A helical binder at this site on a phage protein faced a mixed chemical problem: covering exposed aromatic and aliphatic side chains while accommodating the charged and polar groups scattered among them, across both helix and loop.

Target sequence: MTDFDEEELRIQNERKKNDLEQREKDDIKFVMDSEQGRRVVWGLLERGQVFGTCFNVDPNITAFNEGQRNLALVLFQRVMTHCPDQYLKMAAEASEQE

Starting binder, a 73-residue minibinder built around two helices: ELEELRKFLKKITKNLKEDFKDFKKEIKKMESGGDGDSEELKKLKDIFERMKENYNKLKEMLKKLLKEKEKEQ

A model of the two together, with the target as the first chain:
């Protein structure tokens, strides 16, 4: 096995990662492009309590709360990375609900 | 729109301070009670570190957006 065979594998792996990143970007933009998609995303952020506190005197409940928030933060990070203006629109729509 | 972002940043900062205070109290209580090597204390400290990371990520993302919107004015 030669050095340029290893370089070819590195190039192929880099292209796969780039394609997956572009798909993630396109998918979150698709979801955030409609009021229905924004409501689904907002509901998940609320369920994860992204903007709440996680502490409880029972450490098992605290671990559960932080786990829920960590998952919702993955979603929040994708929104803020690719669609930050749509986050503002989503938050404004949620404020109109109450 | 800028006021909504500032409002969220204030809320996150307040919640961060509340959680930090509560975690520090509980960690200190366990250490004073002779639980310094307990598996529960290790878990609580790990959760505390994860919580710090998550709050910092959230705060940095909101600050970045706030700065971008301030430039648009």

All structures and outcomes here were computed, with prediction rather than experiment deciding each verdict. The starting design, which had no reliable pose on the target, served as the running best at the outset.

Trial 1 made Y55K and L58P in the binder's second helix, and predicted affinity decreased. Neither design had a dependable pose, so contacts could not explain the loss, although proline generally disrupts a helix.

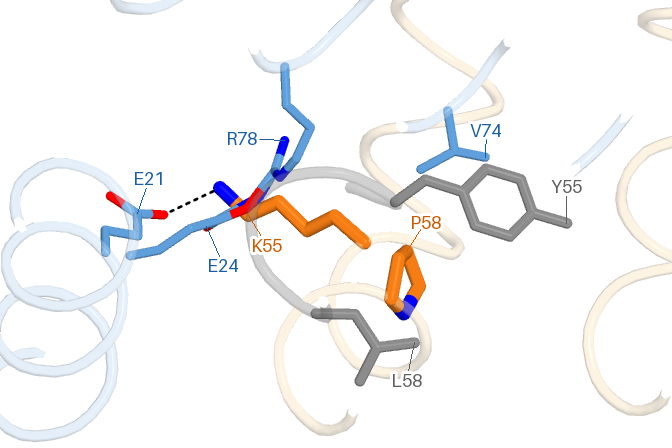
Y55K and L58P near target E21, E24, V74 and R78, with the old binder laid onto the new pose; in close-ups, old side chains are gray, new ones orange and target residues blue. Throughout, dashed lines are the polar contacts of just the one model drawn; the text counts only contacts that most of the models share.

Trial 2 paired L5Y with D22F in the first helix, and the variant was predicted to bind more weakly. Two added aromatic rings, one replacing a charge, left the placement uncertain.

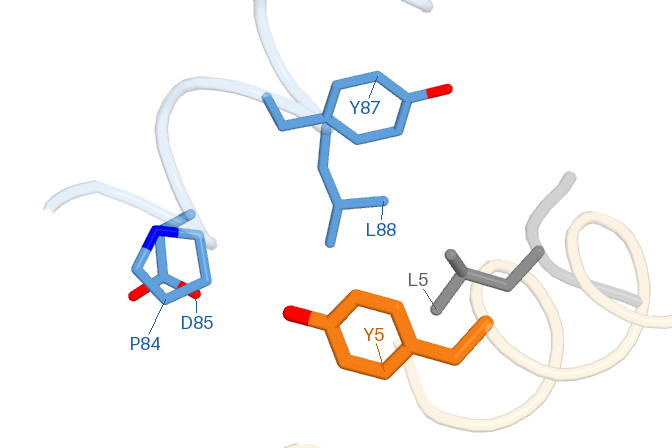
L5Y with target P84, D85, Y87 and L88.

In trial 3, I12E and D19E lowered predicted affinity. These first-helix mutations put a charge in place of a hydrophobic group and lengthened an acid, again with no trustworthy contacts to interpret.

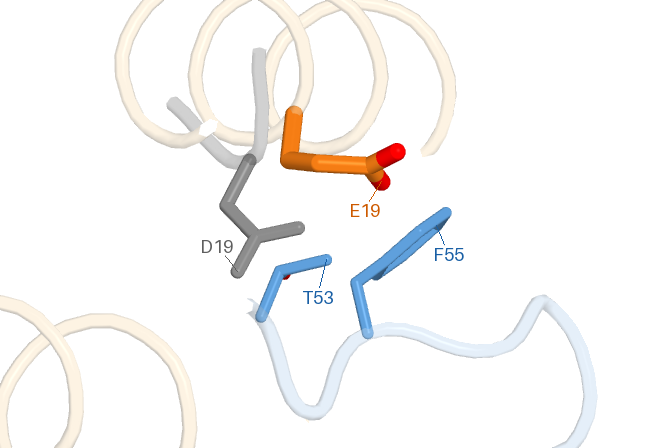
D19E with target T53 and F55, the old binder laid onto the new pose.

Trial 4 introduced E4D and N54I, one in each helix, and predicted binding weakened. Shortening an acid and removing an amide gave no settled pose, and the starting design remained the running best.

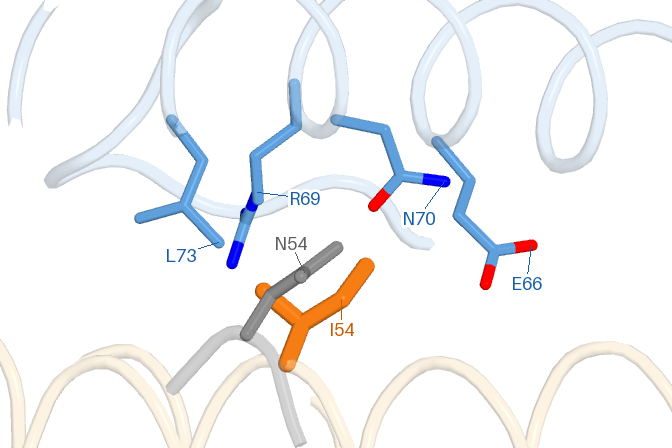
N54I with target E66, R69, N70 and L73.

Trial 5 combined L5Y with F23T, and predicted affinity increased. A credible pose emerged, in which binder Y5 lay against target M80, P84 and L88 and hydrogen-bonded to D85 and the backbone of P84 and D85. Tyrosine plausibly suited this spot by offering a ring to the hydrophobic groups and a hydroxyl to their polar neighbours. Binder T23 only grazed target F55. Since L5Y had also appeared in trial 2, its partner mutation evidently mattered. Both mutations were carried forward.

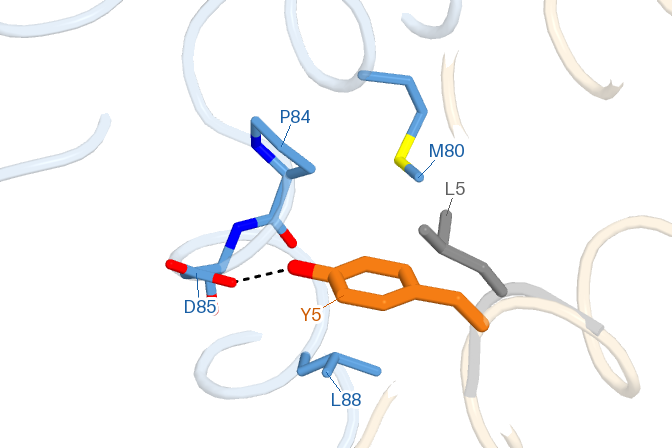
L5Y with target M80, P84, D85 and L88, the old binder laid onto the new pose.

With F8M and L16M in trial 6, the binder was predicted to bind more tightly, and both were kept. Binder F8 had rested on target F51, F76 and Y87; M8 retained the last two and exchanged F51 for M80, perhaps because a flexible chain fitted better among the rings. M16 only brushed target R69 and L73, which L16 had pressed against. Elsewhere, an unfavourable approach of binder E1 to target D85 disappeared, as did packing of binder L9 on target F76 and binder R50 on target E66.

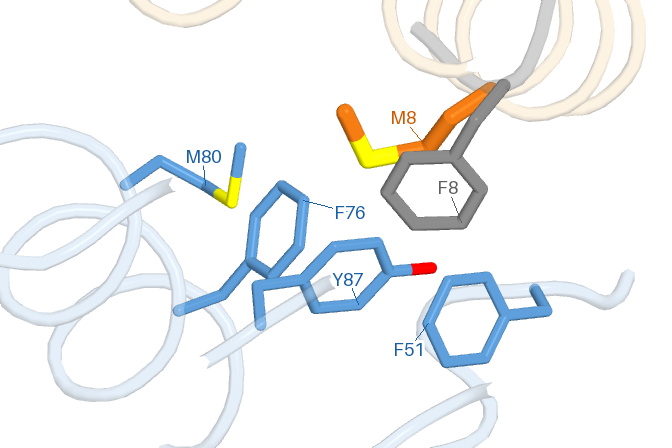
F8M with target F51, F76, M80 and Y87.

Trial 7 tested I47L and R50Q in the second helix, and predicted affinity fell. Binder L47 met target T62 and A63 just as I47 had. Q50 skimmed target E66 and N70, where R50 had skimmed E66. Losing a positive charge near that acid may have mattered, but the contacts changed too little to say.

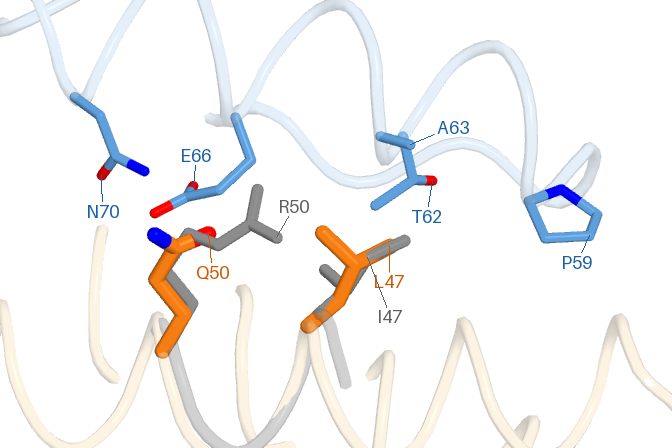
I47L and R50Q with target P59, T62, A63, E66 and N70.

Trial 8, Y5K with N54M, brought a large decrease in predicted affinity. No dependable pose survived. Lysine lacked the ring that binder Y5 had set against target M80, P84 and L88. Methionine could not reproduce the hydrogen bonds from binder N54 to target E66 and N70, made alongside packing on L73. Either loss could have been responsible.

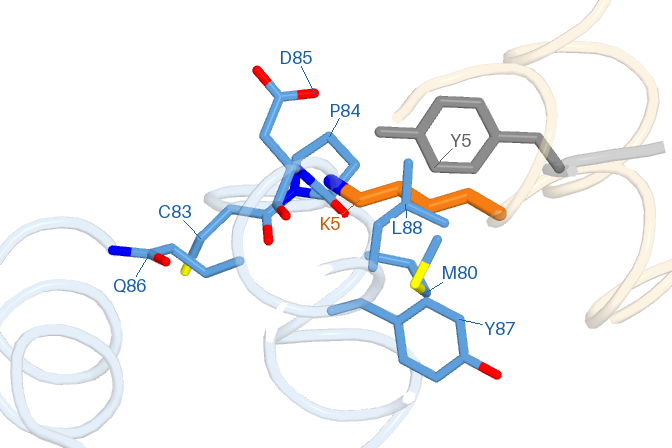
Y5K with target M80 and C83 through L88, the variant laid onto the earlier design's pose.

In trial 9, L62A alone raised predicted affinity and joined the running best. Neither side chain at this second-helix position touched the target consistently. However, binder E1, L9 and I12 gained packing on target L88, F76 and V50, respectively, while binder M61 left target Q77. The smaller residue may have let the helices settle differently.

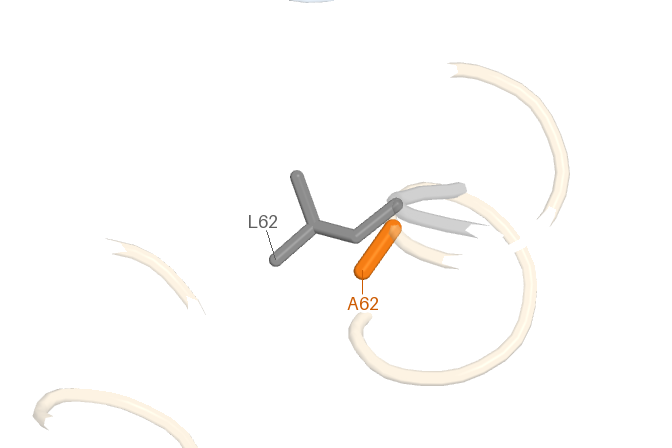
L62A, with no target residue close enough to be drawn.

Trial 10 made I47V and L58T, giving tighter predicted binding, and both were carried forward. Binder position 47 shifted from target T62 and A63 to A63 and E66. Position 58 gave up target F76 and only lightly touched L73. Binder L44 gained target T62, while binder M16 and R50 lost packing on target L73 and E66, respectively. Reduced bulk perhaps reseated the second helix, though neither mutation was isolated.

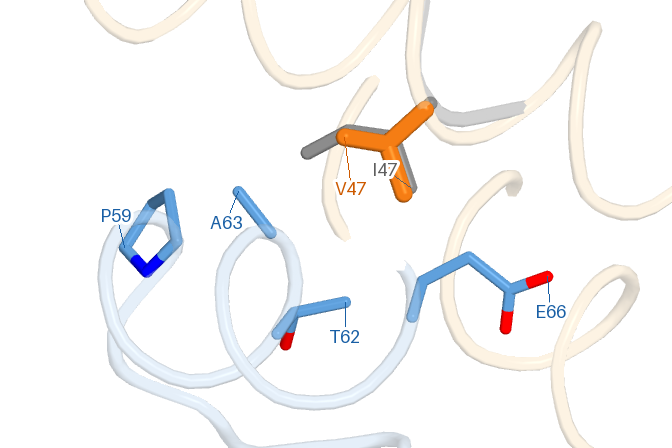
I47V with target P59, T62, A63 and E66.

Trial 11 followed with V47L and T58M, and predicted affinity was essentially unchanged. Binder L47 added target T62 to the contacts of V47, and M58 reached target F76 and Q77. Binder M8, M16 and M51 also gained packing, but binder L44 lost target P59 and T62, and binder N54 lost target L73. The larger side chains seemed to redistribute contact without benefit, and were not kept.

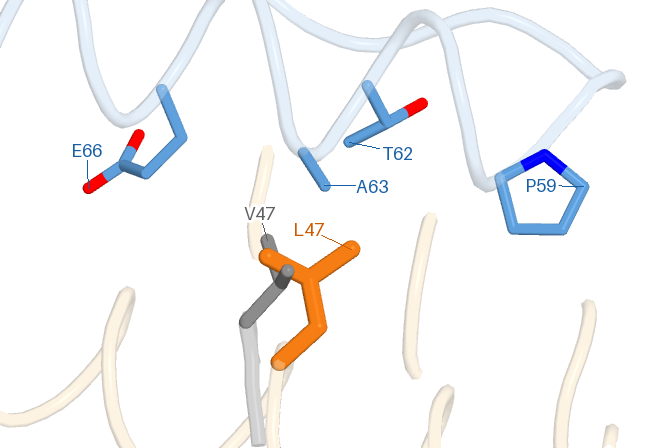
V47L with target P59, T62, A63 and E66.

K21D and M30L, in trial 12, left predicted affinity about level. Binder position 21 stayed off the target despite its charge reversal, and L30 lost the faint touch of M30 on target P59. Binder R50 gained target E66 and N70 as binder L44 lost target T62. The running best stood.

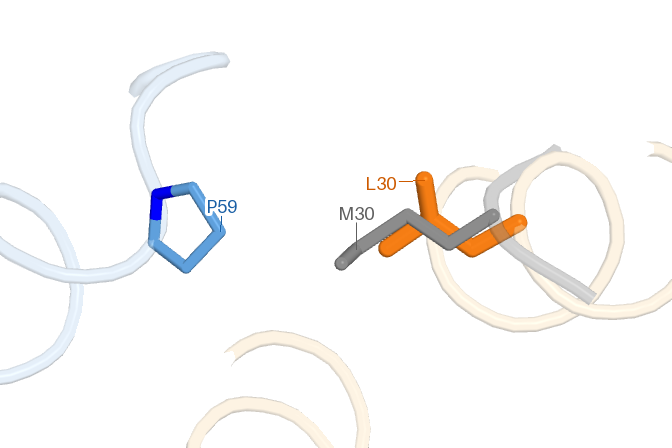
M30L with target P59.

Trial 13 tried E4Q, with no appreciable change in predicted binding. Binder Q4 sat more fully against target L88 than E4 had, and binder K57 gained a backbone hydrogen bond with target Q77. These additions apparently counted for little, and the mutation was dropped.

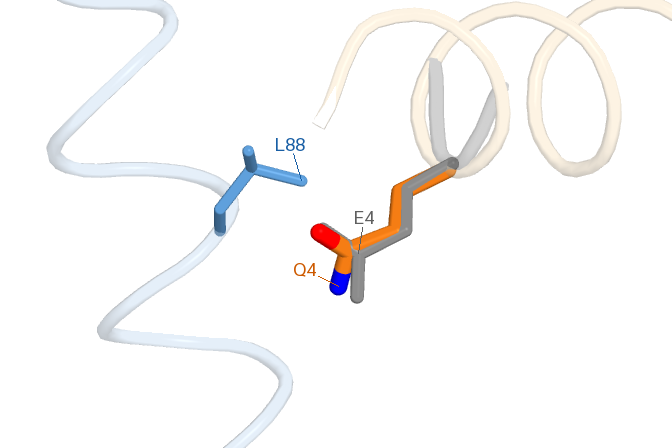
E4Q with target L88.

After D22Y and M51N in trial 14, the binder was predicted to bind far more weakly. Binder Y22 lay on target F55, as D22 had. N51 traded methionine's packing on target E66 for a hydrogen bond to R69. Binder N54 lost its hydrogen bond to target E66, and binder L9 and L44 lost target F76 and T62, respectively. A new salt bridge from binder R50 to target E66 and added packing did not compensate. Disruption around E66 was a plausible cause, although an aromatic at binder position 22 had also accompanied the loss in trial 2.

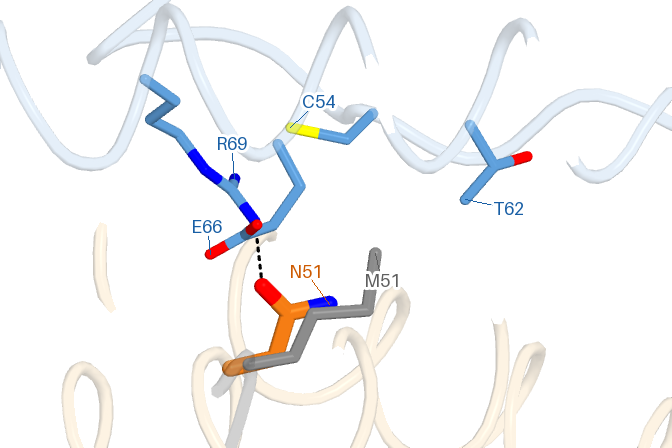
M51N with target C54, T62, E66 and R69.

Trial 15 made K59V, and predicted affinity held steady. Neither residue at this second-helix position engaged the target persistently, and the mutation was not retained.

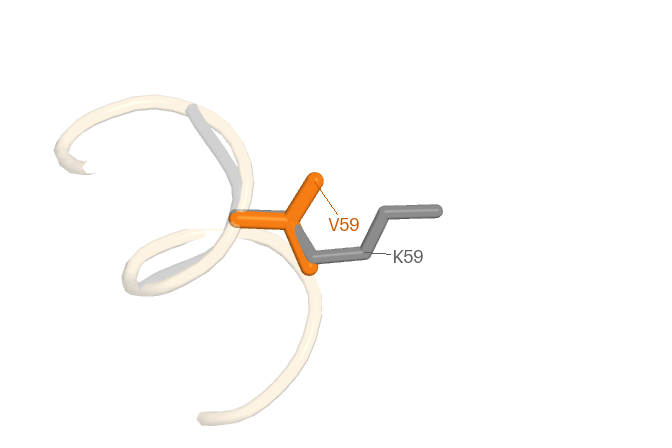
K59V, with no target residue close enough to be drawn.

In trial 16, E68K made no real difference to predicted affinity. The reversed charge on the second helix found no lasting target partner, and although binder R50 gained packing on target N70, the running best stayed in place.

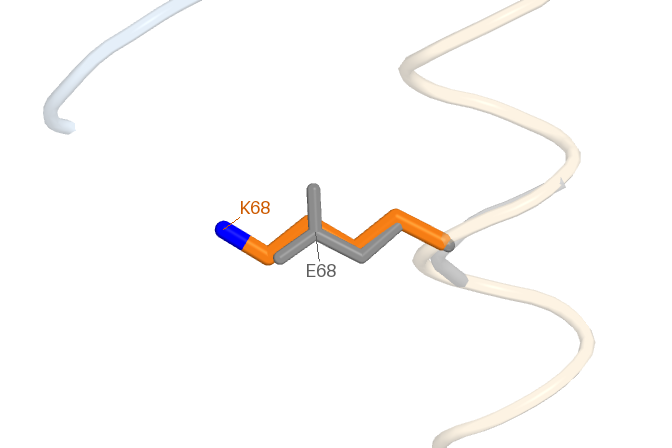
E68K, with no target residue close enough to be drawn.

The best design overall came from trial 10 and carried L5Y, F8M, L16M, F23T, I47V, L58T and L62A. It had a confidently modelled interface and was predicted to bind far more tightly than the start.

Final sequence: ELEEYRKMLKKITKNMKEDFKDTKKEIKKMESGGDGDSEELKKLKDVFERMKENYNKTKEMAKKLLKEKEKEQ

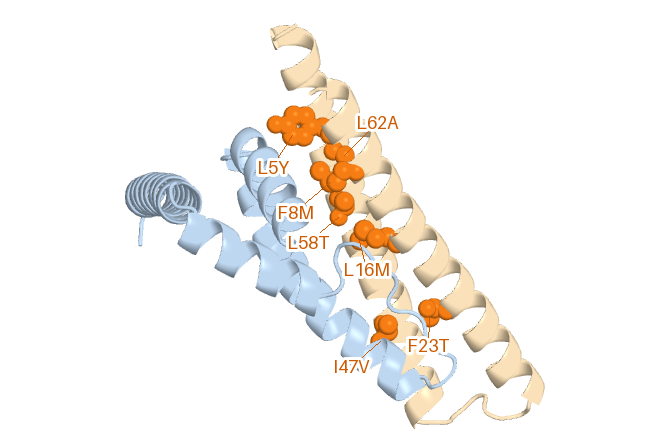
The whole final complex, with the target pale blue, the binder pale orange and side chains that differ from the start as orange spheres.

The predictions favored a tyrosine at binder position 5, covering target M80, P84 and L88 while hydrogen-bonding to D85. Beside it, hydrophobic binder M8, L9, I12 and M61 gathered around target F76, with binder L65 on target P84 and binder K69 forming a salt bridge to target D85. The target's loop took polar partners: binder N15 bonded to the backbone of target F51, and binder D19 to that of target C54 and F55 while pairing with R69. Binder D22 and E26 lay against target F55. Along the second helix, the favored arrangement set nonpolar binder L44, V47 and M51 against the target stretch from P59 to E66, with the amide of binder N54 bonding to target E66 and N70.

The predictions also favored alanine over leucine at binder position 62, while extra bulk at 47 and 58 together gained nothing. They argued against replacing binder Y5 and N54 together, or D22 and M51 together, and, less certainly, against proline in the second helix or an aromatic at binder position 22. Most of these lessons came from paired mutations, so they supported combinations more firmly than individual residues.